Nanobody mutations against a nuclear transport factor 2 family protein

The target is a nuclear transport factor 2 family protein from Flavihumibacter.

Target sequence: MHSNKEIIQRLYQFFKQKEFDQLRLLLKEDIRWEQMKGFPNGGIHTGREQVISLVLAGFDTNWEGWKAVVEEFIEAGDSVLVTGYYEGTYRKTGKYMKADFLHHYQLADAQVAAFKQYTDTFEIYAATQPG

Starting nanobody, numbered sequentially along the chain: QVQLVESGGGLVQAGGSLRLSCAASGSTFRSLIMGWYRQAPGKQRDFLAVITPGGSPDYADSVKGRFTISRDNAKNTAYLQMNSLKVEDTAVYYCAAVDTDDGGKAYWGQGTQVTVSS

Folding the sequences together gives this model.
């Protein structure tokens, strides 16, 4: 029996460990991956390989110490909600930010079918601004 | 703890077929997502196919129509049927698994060589 919560916990472990071949196995071929408008690379990304490319790009070019810190996993039927926050320092401004997030995963047959991110894009944007 | 053992590799002529097997031990096979990858010398590892616990398969575009992944839960085994083999299919083939059960992990087999001769 598969556990949707365990699958998503594993997903974050694969992100952290950069185990992208294992991560690929958890994503449906036609996954819909929505990052919030205003977030870096915001918008809808469709397809497993597009999501892998997005994750491989990362944030290190513009941000020092960028990370997503996971706090809680909440299973709700075919969904898993993940709370936490982003943090990092924007290299050009030297400004630190901490932006809360909620990640909404929808699963089918042990794979992620959809993802939608909600986050404080103002905190992220403000860190990129001089002054 | 899961151990994955591949078999069925070997030498085959172009245009031929092989069936690879991946036997899983030490865990509940029914909870595994099973996948196949390959790596040719000097190249990055390529995704080939994945099959879910419910039996839904999908494939990399490069092998669609030639390769078929399947699973037999009674035998704790996943298969990769490879038809119409080409010299460029020569590689080490790896079985992969992600255990979707509570406390589960990800696993790789040690690989099996497939050599396609012209």
């Amino acid at each position: 029996m598969h556990s949707n919560k365990e699958i998503i916990q594993r997903l974050y472990q694969f992100f952290k460990q950069k185990e992208f071949d294992q991560l690929r196995l958890l994503l449906k071929e036609d996954i819909r991956w929505e990052q919030m408008k205003g977030f870096p690379n915001g918008g809808i990304h469709t397809g497993r390989e597009q999501v892998i490319s997005l994750v491989l790009a990362g944030f290190d070019t513009n941000w020092e110490g960028w990370k997503a810190v996971v706090e809680e996993f909440i299973e709700a039927g075919d969904s898993v909600l993940v709370t936490g926050y982003y943090e990092g320092t924007y290299r050009k401004t030297g400004k630190y930010m901490k932006a809360d997030f909620l990640h909404h995963y929808q699963l089918a047959d042990a794979q992620v079918a959809a993802f939608k991110q909600y986050t404080d894009t103002f905190e992220i944007y403000a860190a990129t601004q001089p002054g | 703890q899961v151990q994955l053992v591949e078999s069925g590799g070997g030498l085959v002529q172009a245009g031929g077929s092989l069936r690879l097997s991946c036997a899983a031990s030490g865990s509940t096979f029914r909870s595994l997502i099973m996948g196949w990858y390959r790596q040719a010398p000097g190249k990055q590892r390529d995704f080939l196919a994945v099959i879910t616990p419910g039996g839904s398969p999908d494939y990399a575009d490069s092998v669609k129509g030639r390769f078929t992944i399947s699973r037999d839960n009674a035998k704790n085994t996943a298969y990769l049927q490879m038809n119409s083999l080409k010299v460029e299919d020569t590689a080490v083939y790896y079985c992969a698994a992600v255990d979707t059960d509570d406390g589960g992990k990800a696993y790789w087999g040690q690989g099996t060589q497939v050599t396609v001769s012209s």

All structures and binding effects here are computed, not measured.

1. Does glutamine in place of Thr100, with threonine in place of Asp101, improve recognition of the target? In the nanobody's CDR3, Thr100 rests against target His2, Ile7 and Ala110 and shares a backbone hydrogen bond with Ser3, while Asp101 grazes target Met1 and Glu6. No, predicted recognition worsens sharply. No reliable binding arrangement emerges, and the two effects cannot be separated.

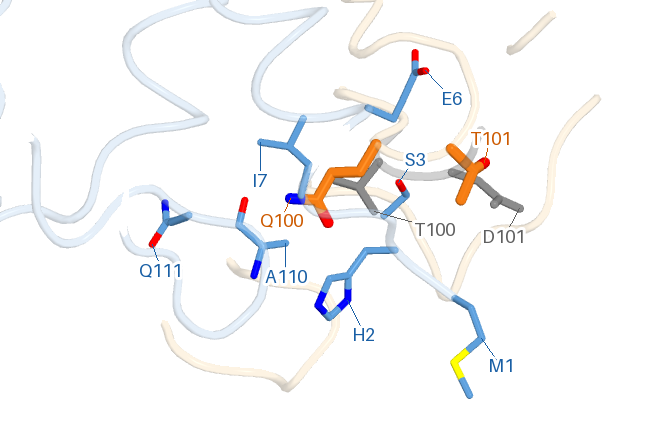
Glutamine in place of Thr100 and threonine in place of Asp101, overlaid on the parent's pose near target His2, Ser3 and Ile7, with old side chains gray, new ones orange and target residues blue. Here and below, any dashes link polar atoms that lie close in one sampled model; the text counts only contacts that most of the models share.

2. Is a variant with only leucine in place of Thr100, the residue against target His2, Ile7 and Ala110, likely to gain or lose affinity? It is predicted to lose a great deal. Leu100 retains only His2, and nanobody Ile33 and Pro53 also leave target Ala110, although new hydrogen bonds form elsewhere. The site may be too tight for a longer side chain.

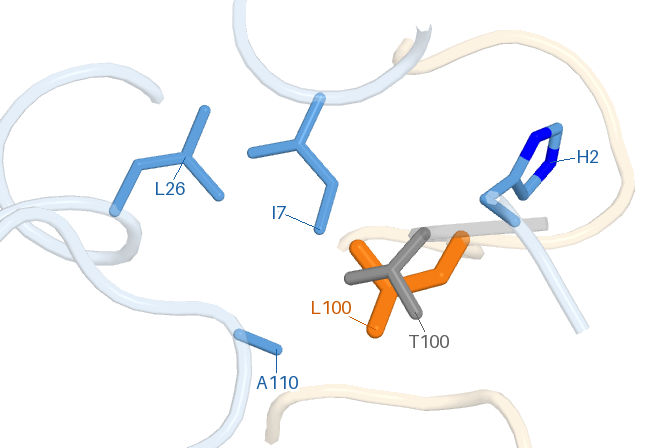
Leucine in place of Thr100, with target His2, Ile7 and Ala110.

3. What affinity change is expected for tyrosine in place of Asp58, a CDR2 residue that forms a salt bridge with target Arg48 but lies near the like-charged Glu29? A large decrease is expected. The variant cannot be placed with confidence; losing the salt bridge or adding a bulky ring may outweigh any relief of repulsion.

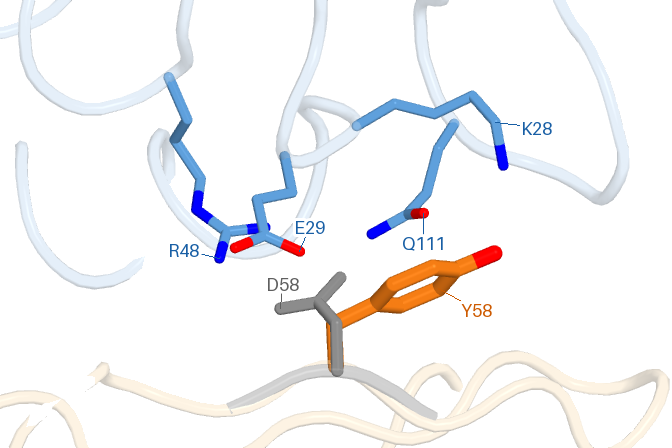
Tyrosine in place of Asp58, overlaid on the parent's pose near target Glu29 and Arg48.

4. Does threonine in place of Val50, with glycine in place of Val98, enhance affinity over the parent, still the starting design? Both valines, in CDR2 and CDR3 respectively, contact target Leu25, and Val98 also meets target Phe14 and Leu26. No, predicted affinity is greatly diminished. No dependable complex emerges, plausibly because both mutations withdraw nonpolar surface from this hydrophobic patch.

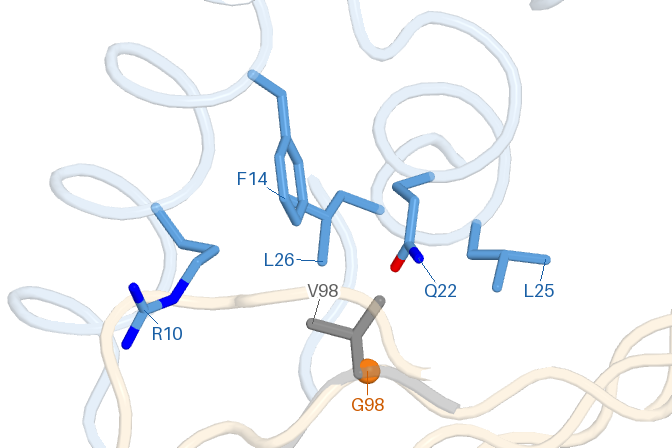
Glycine in place of Val98, overlaid on the parent's pose near target Phe14, Leu25 and Leu26.

5. Does glycine in place of Ala106, a CDR3 residue lying against target Phe14 and Gln22, make a weaker or stronger partner? Stronger, by prediction. Gly106 only brushes those residues, but the backbone of nanobody Tyr107 gains a hydrogen bond to target Gln22, suggesting that the loop settles differently. This variant becomes the parent.

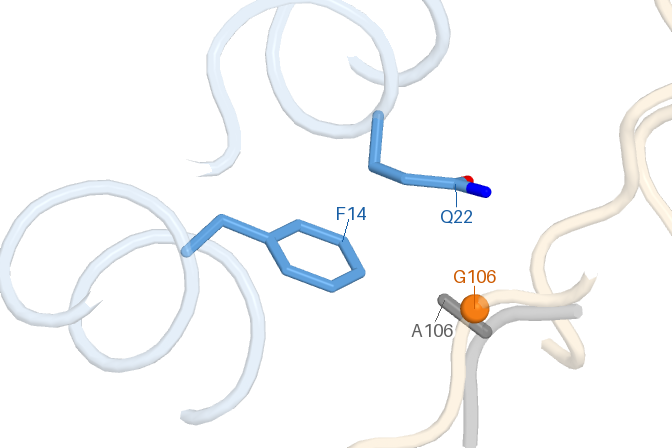
Glycine in place of Ala106, with target Phe14 and Gln22.

6. Is leucine in place of Ile33, with threonine in place of Val98, likely to strengthen binding? Ile33 in CDR1 touches target Ala110, and Val98 now meets target Arg10, Phe14, Leu25 and Leu26. No, modelled binding weakens. Leu33 shifts to target Leu26 and Gln111, while Thr98 loses target Arg10 and Leu25 and hydrogen-bonds to Gln22. A hydroxyl may suit this greasy patch poorly, though either mutation could be responsible.

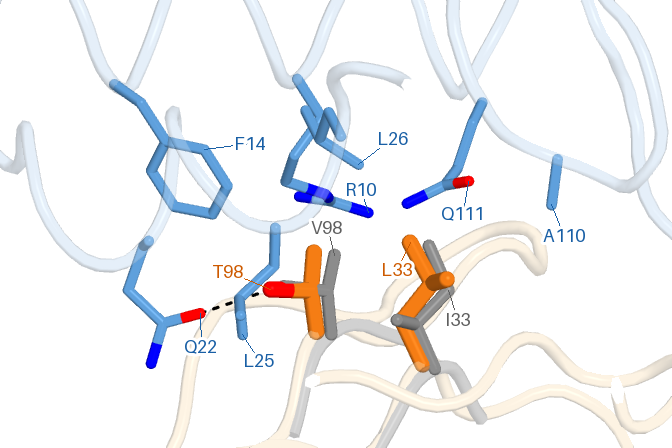
Leucine in place of Ile33 and threonine in place of Val98, with target Gln22, Leu25, Leu26 and Ala110.

7. Does isoleucine in place of Gly35, with valine in place of Gly106, improve recognition? Gly35 in CDR1 just reaches target Leu25, and Gly106 skims target Phe14 and Gln22. No, predicted recognition is far worse. The nanobody docks differently, with Val106 against target Ile74 and Ile35 grazing target Ile74 and Leu81. The original interface probably lacks room for the added bulk.

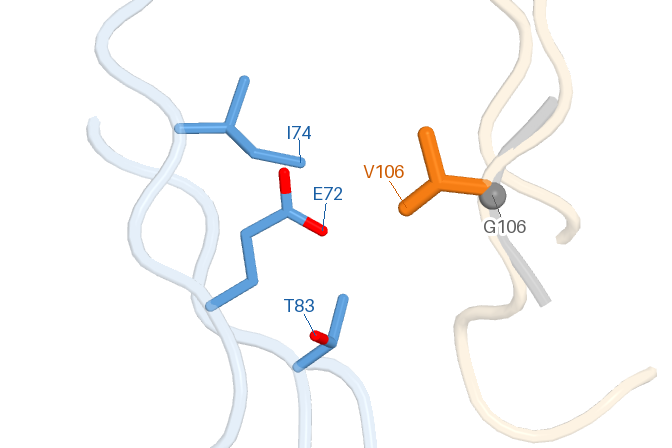
Valine in place of Gly106, with the parent overlaid on the new pose near target Glu72, Ile74 and Thr83.

8. Is a variant with serine in place of Pro53 and leucine in place of Lys105 likely to gain or lose affinity? Pro53 in CDR2 sits against target Ala110, and Lys105 in CDR3 lightly touches target Arg10 and Phe14. A heavy loss is predicted. No trustworthy placement is found; proline may help shape CDR2, but its role is not isolated.

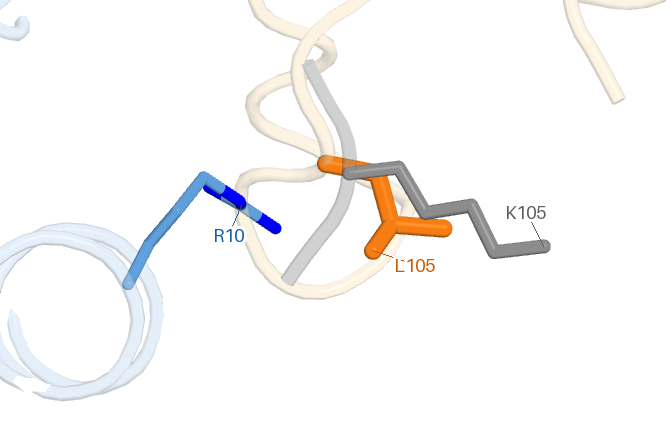
Leucine in place of Lys105, overlaid on the parent's pose near target Arg10.

9. What affinity change is expected for alanine in place of Gly104, a CDR3 residue in marginal contact with target Arg10 and Gln13? None to speak of. Ala104 and Lys105 settle against target Arg10, and Ala104 gains a backbone hydrogen bond to it as nanobody Asp99 loses one. These changes may cancel, and the parent stays.

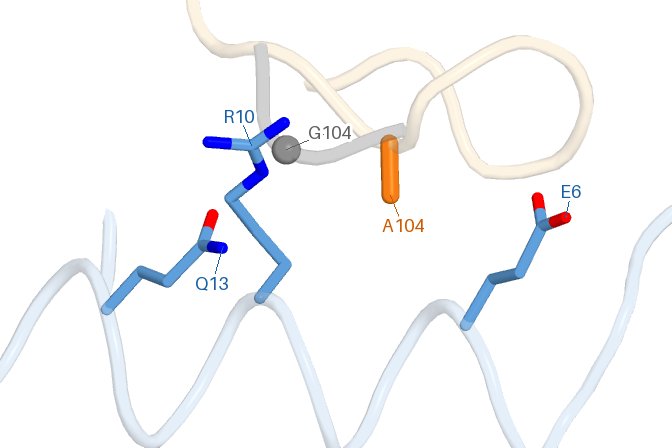
Alanine in place of Gly104, with target Glu6, Arg10 and Gln13.

10. Does isoleucine in place of Val98, which contacts target Arg10, Phe14, Leu25 and Leu26, enhance affinity over the parent? No, predicted affinity is comparable. Ile98 keeps the hydrophobic contacts and trades target Arg10 for Gln22. Nanobody Asp101 gains a hydrogen bond while Asp99 and Thr100 lose theirs, perhaps offsetting any extra packing. The mutation is not adopted.

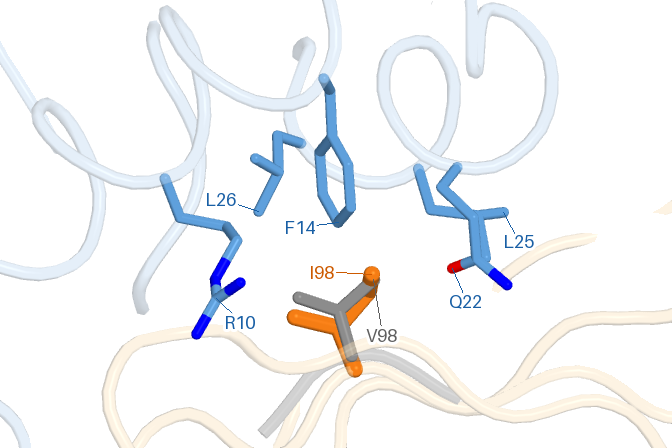
Isoleucine in place of Val98, with target Phe14, Gln22, Leu25 and Leu26.

11. Does asparagine in place of Thr52 make a weaker or stronger partner? This CDR2 threonine lies against target Asp109 and Gln111 and hydrogen-bonds to Asp109. Apparently neither, by prediction. Asn52 keeps these contacts and adds a hydrogen bond to target Gln111, which may merely replace one with water. The parent is unchanged.

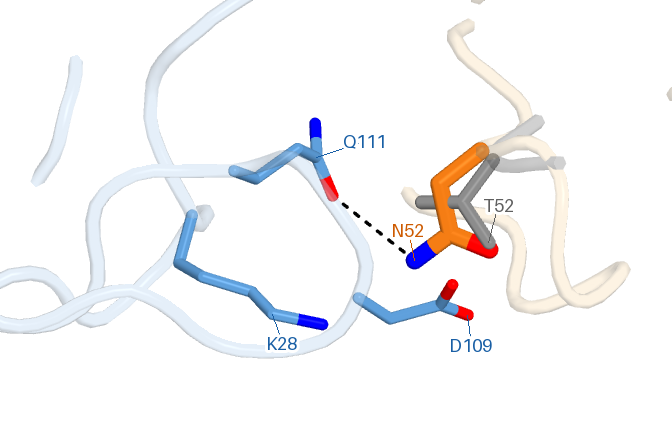
Asparagine in place of Thr52, with target Asp109 and Gln111.

12. Is isoleucine in place of Val98, together with alanine in place of Gly104, likely to strengthen binding? Val98 covers target Arg10, Phe14, Leu25 and Leu26, while Gly104 skims target Arg10 and Gln13. Yes, stronger binding is predicted. Ile98 again reaches target Gln22, and Ala104 meets target Ile7 as well as Arg10. Nanobody Asp101 hydrogen-bonds to the backbone of target Met1 and His2, though nanobody Asp99 and Thr100 lose their bonds. Each mutation is neutral alone, so the pair may reseat CDR3 cooperatively. Both join Gly106 in the new parent.

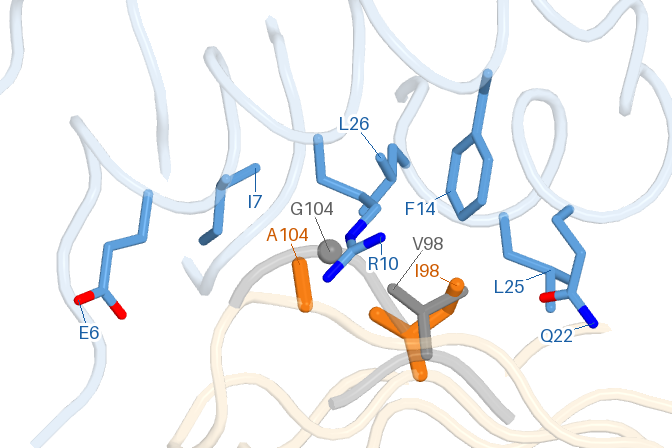
Isoleucine in place of Val98 and alanine in place of Gly104, with target Ile7, Arg10, Phe14 and Gln22.

13. Does glycine in place of Ile33, the CDR1 contact with target Ala110, improve recognition? No, predicted recognition worsens greatly. No convincing complex emerges. Removing the side chain may leave a gap or loosen the loop.

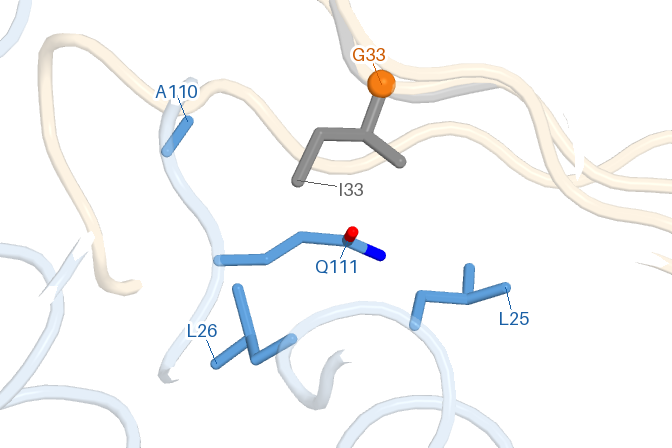
Glycine in place of Ile33, overlaid on the parent's pose near target Leu25, Leu26 and Ala110.

14. Is a variant with aspartate in place of Ala97 and isoleucine in place of Gly103 likely to gain or lose affinity? In CDR3, Ala97 grazes target Gln22, and the Gly103 backbone hydrogen-bonds to target Arg10. A large loss is predicted. The placement is too uncertain to show why; a buried charge or a strained turn could each contribute.

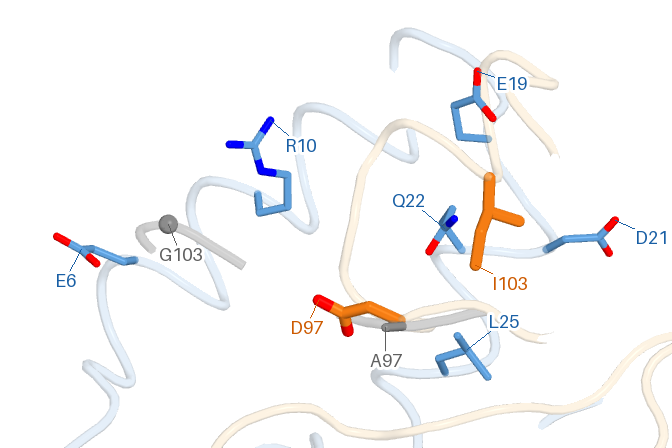
Aspartate in place of Ala97 and isoleucine in place of Gly103, overlaid on the parent's pose near target Arg10, Asp21 and Gln22.

15. What affinity change is expected for alanine in place of Gly106, which brushes target Phe14 and Gln22? Essentially none. Ala106 takes up contact with target Gln22 as Ile98 gives it up. Glycine's earlier advantage therefore seems to depend on the surrounding loop. The parent keeps Gly106.

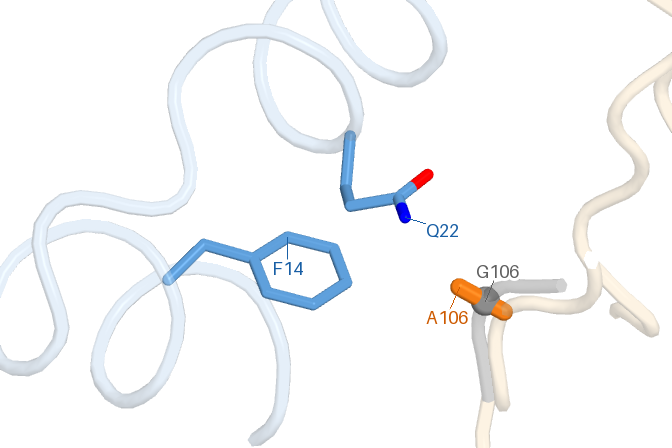
Alanine in place of Gly106, with target Phe14 and Gln22.

16. Does histidine in place of Tyr107, a CDR3 residue now in slight contact with target Gln22, enhance affinity over the parent? No, computed affinity is comparable. His107 is equally peripheral, which probably explains the tolerance, although nanobody Asp101 loses its hydrogen bond to target His2. Tyr107 stays.

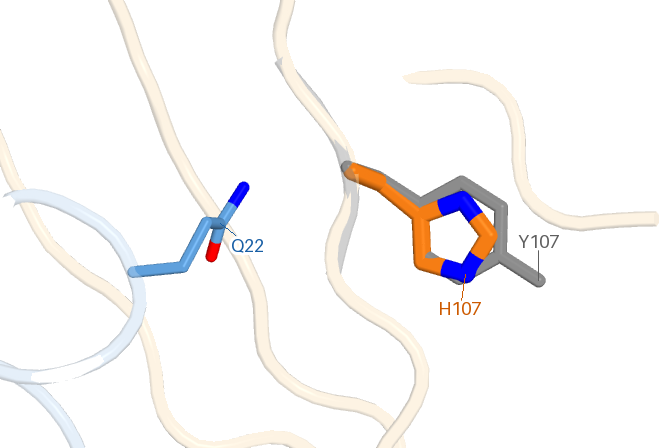
Histidine in place of Tyr107, with target Gln22.

The best design comes from trial 12, carries Ile98, Ala104 and Gly106, and is predicted to bind far better than the starting nanobody.

Final sequence: QVQLVESGGGLVQAGGSLRLSCAASGSTFRSLIMGWYRQAPGKQRDFLAVITPGGSPDYADSVKGRFTISRDNAKNTAYLQMNSLKVEDTAVYYCAAIDTDDGAKGYWGQGTQVTVSS

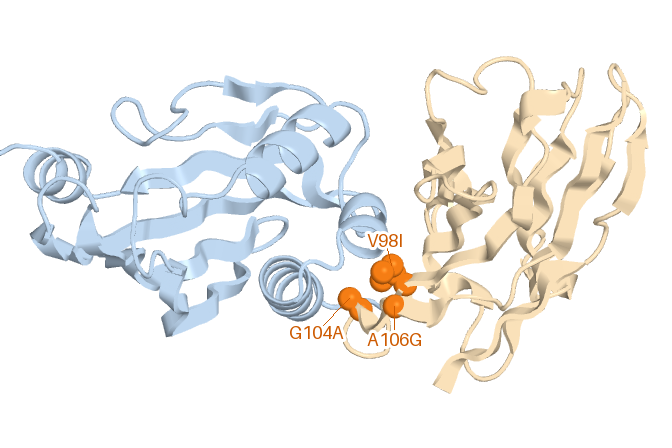
The whole final complex, with the target pale blue, the nanobody pale orange and the side chains that differ from the start as orange spheres.

The predictions favor a binder that covers target Phe14, Leu25 and Leu26 with branched, nonpolar side chains: Val50 and Ile98, the latter paired with Ala104 against target Ile7 and Arg10. They favor keeping binder Ile33, Pro53 and the compact Thr100 around target Ala110, and glycine or alanine at binder position 106.

Polar contacts surround this core. Binder Asp58 pairs with target Arg48, and threonine or asparagine at binder position 52 hydrogen-bonds to target Asp109. The untested framework also takes part, with Tyr37, Arg45 and Trp108 at target Asp21, Phe47 at target Arg24 and Arg48, and Lys64 at target Glu29.

In the binder, the predictions argue against leucine at 100, tyrosine at 58 and glycine at 33. Less certainly, because the mutations come in pairs, they disfavor reduced hydrophobicity at 50 and 98, charge at 97, and bulk at 35, 103 and 106.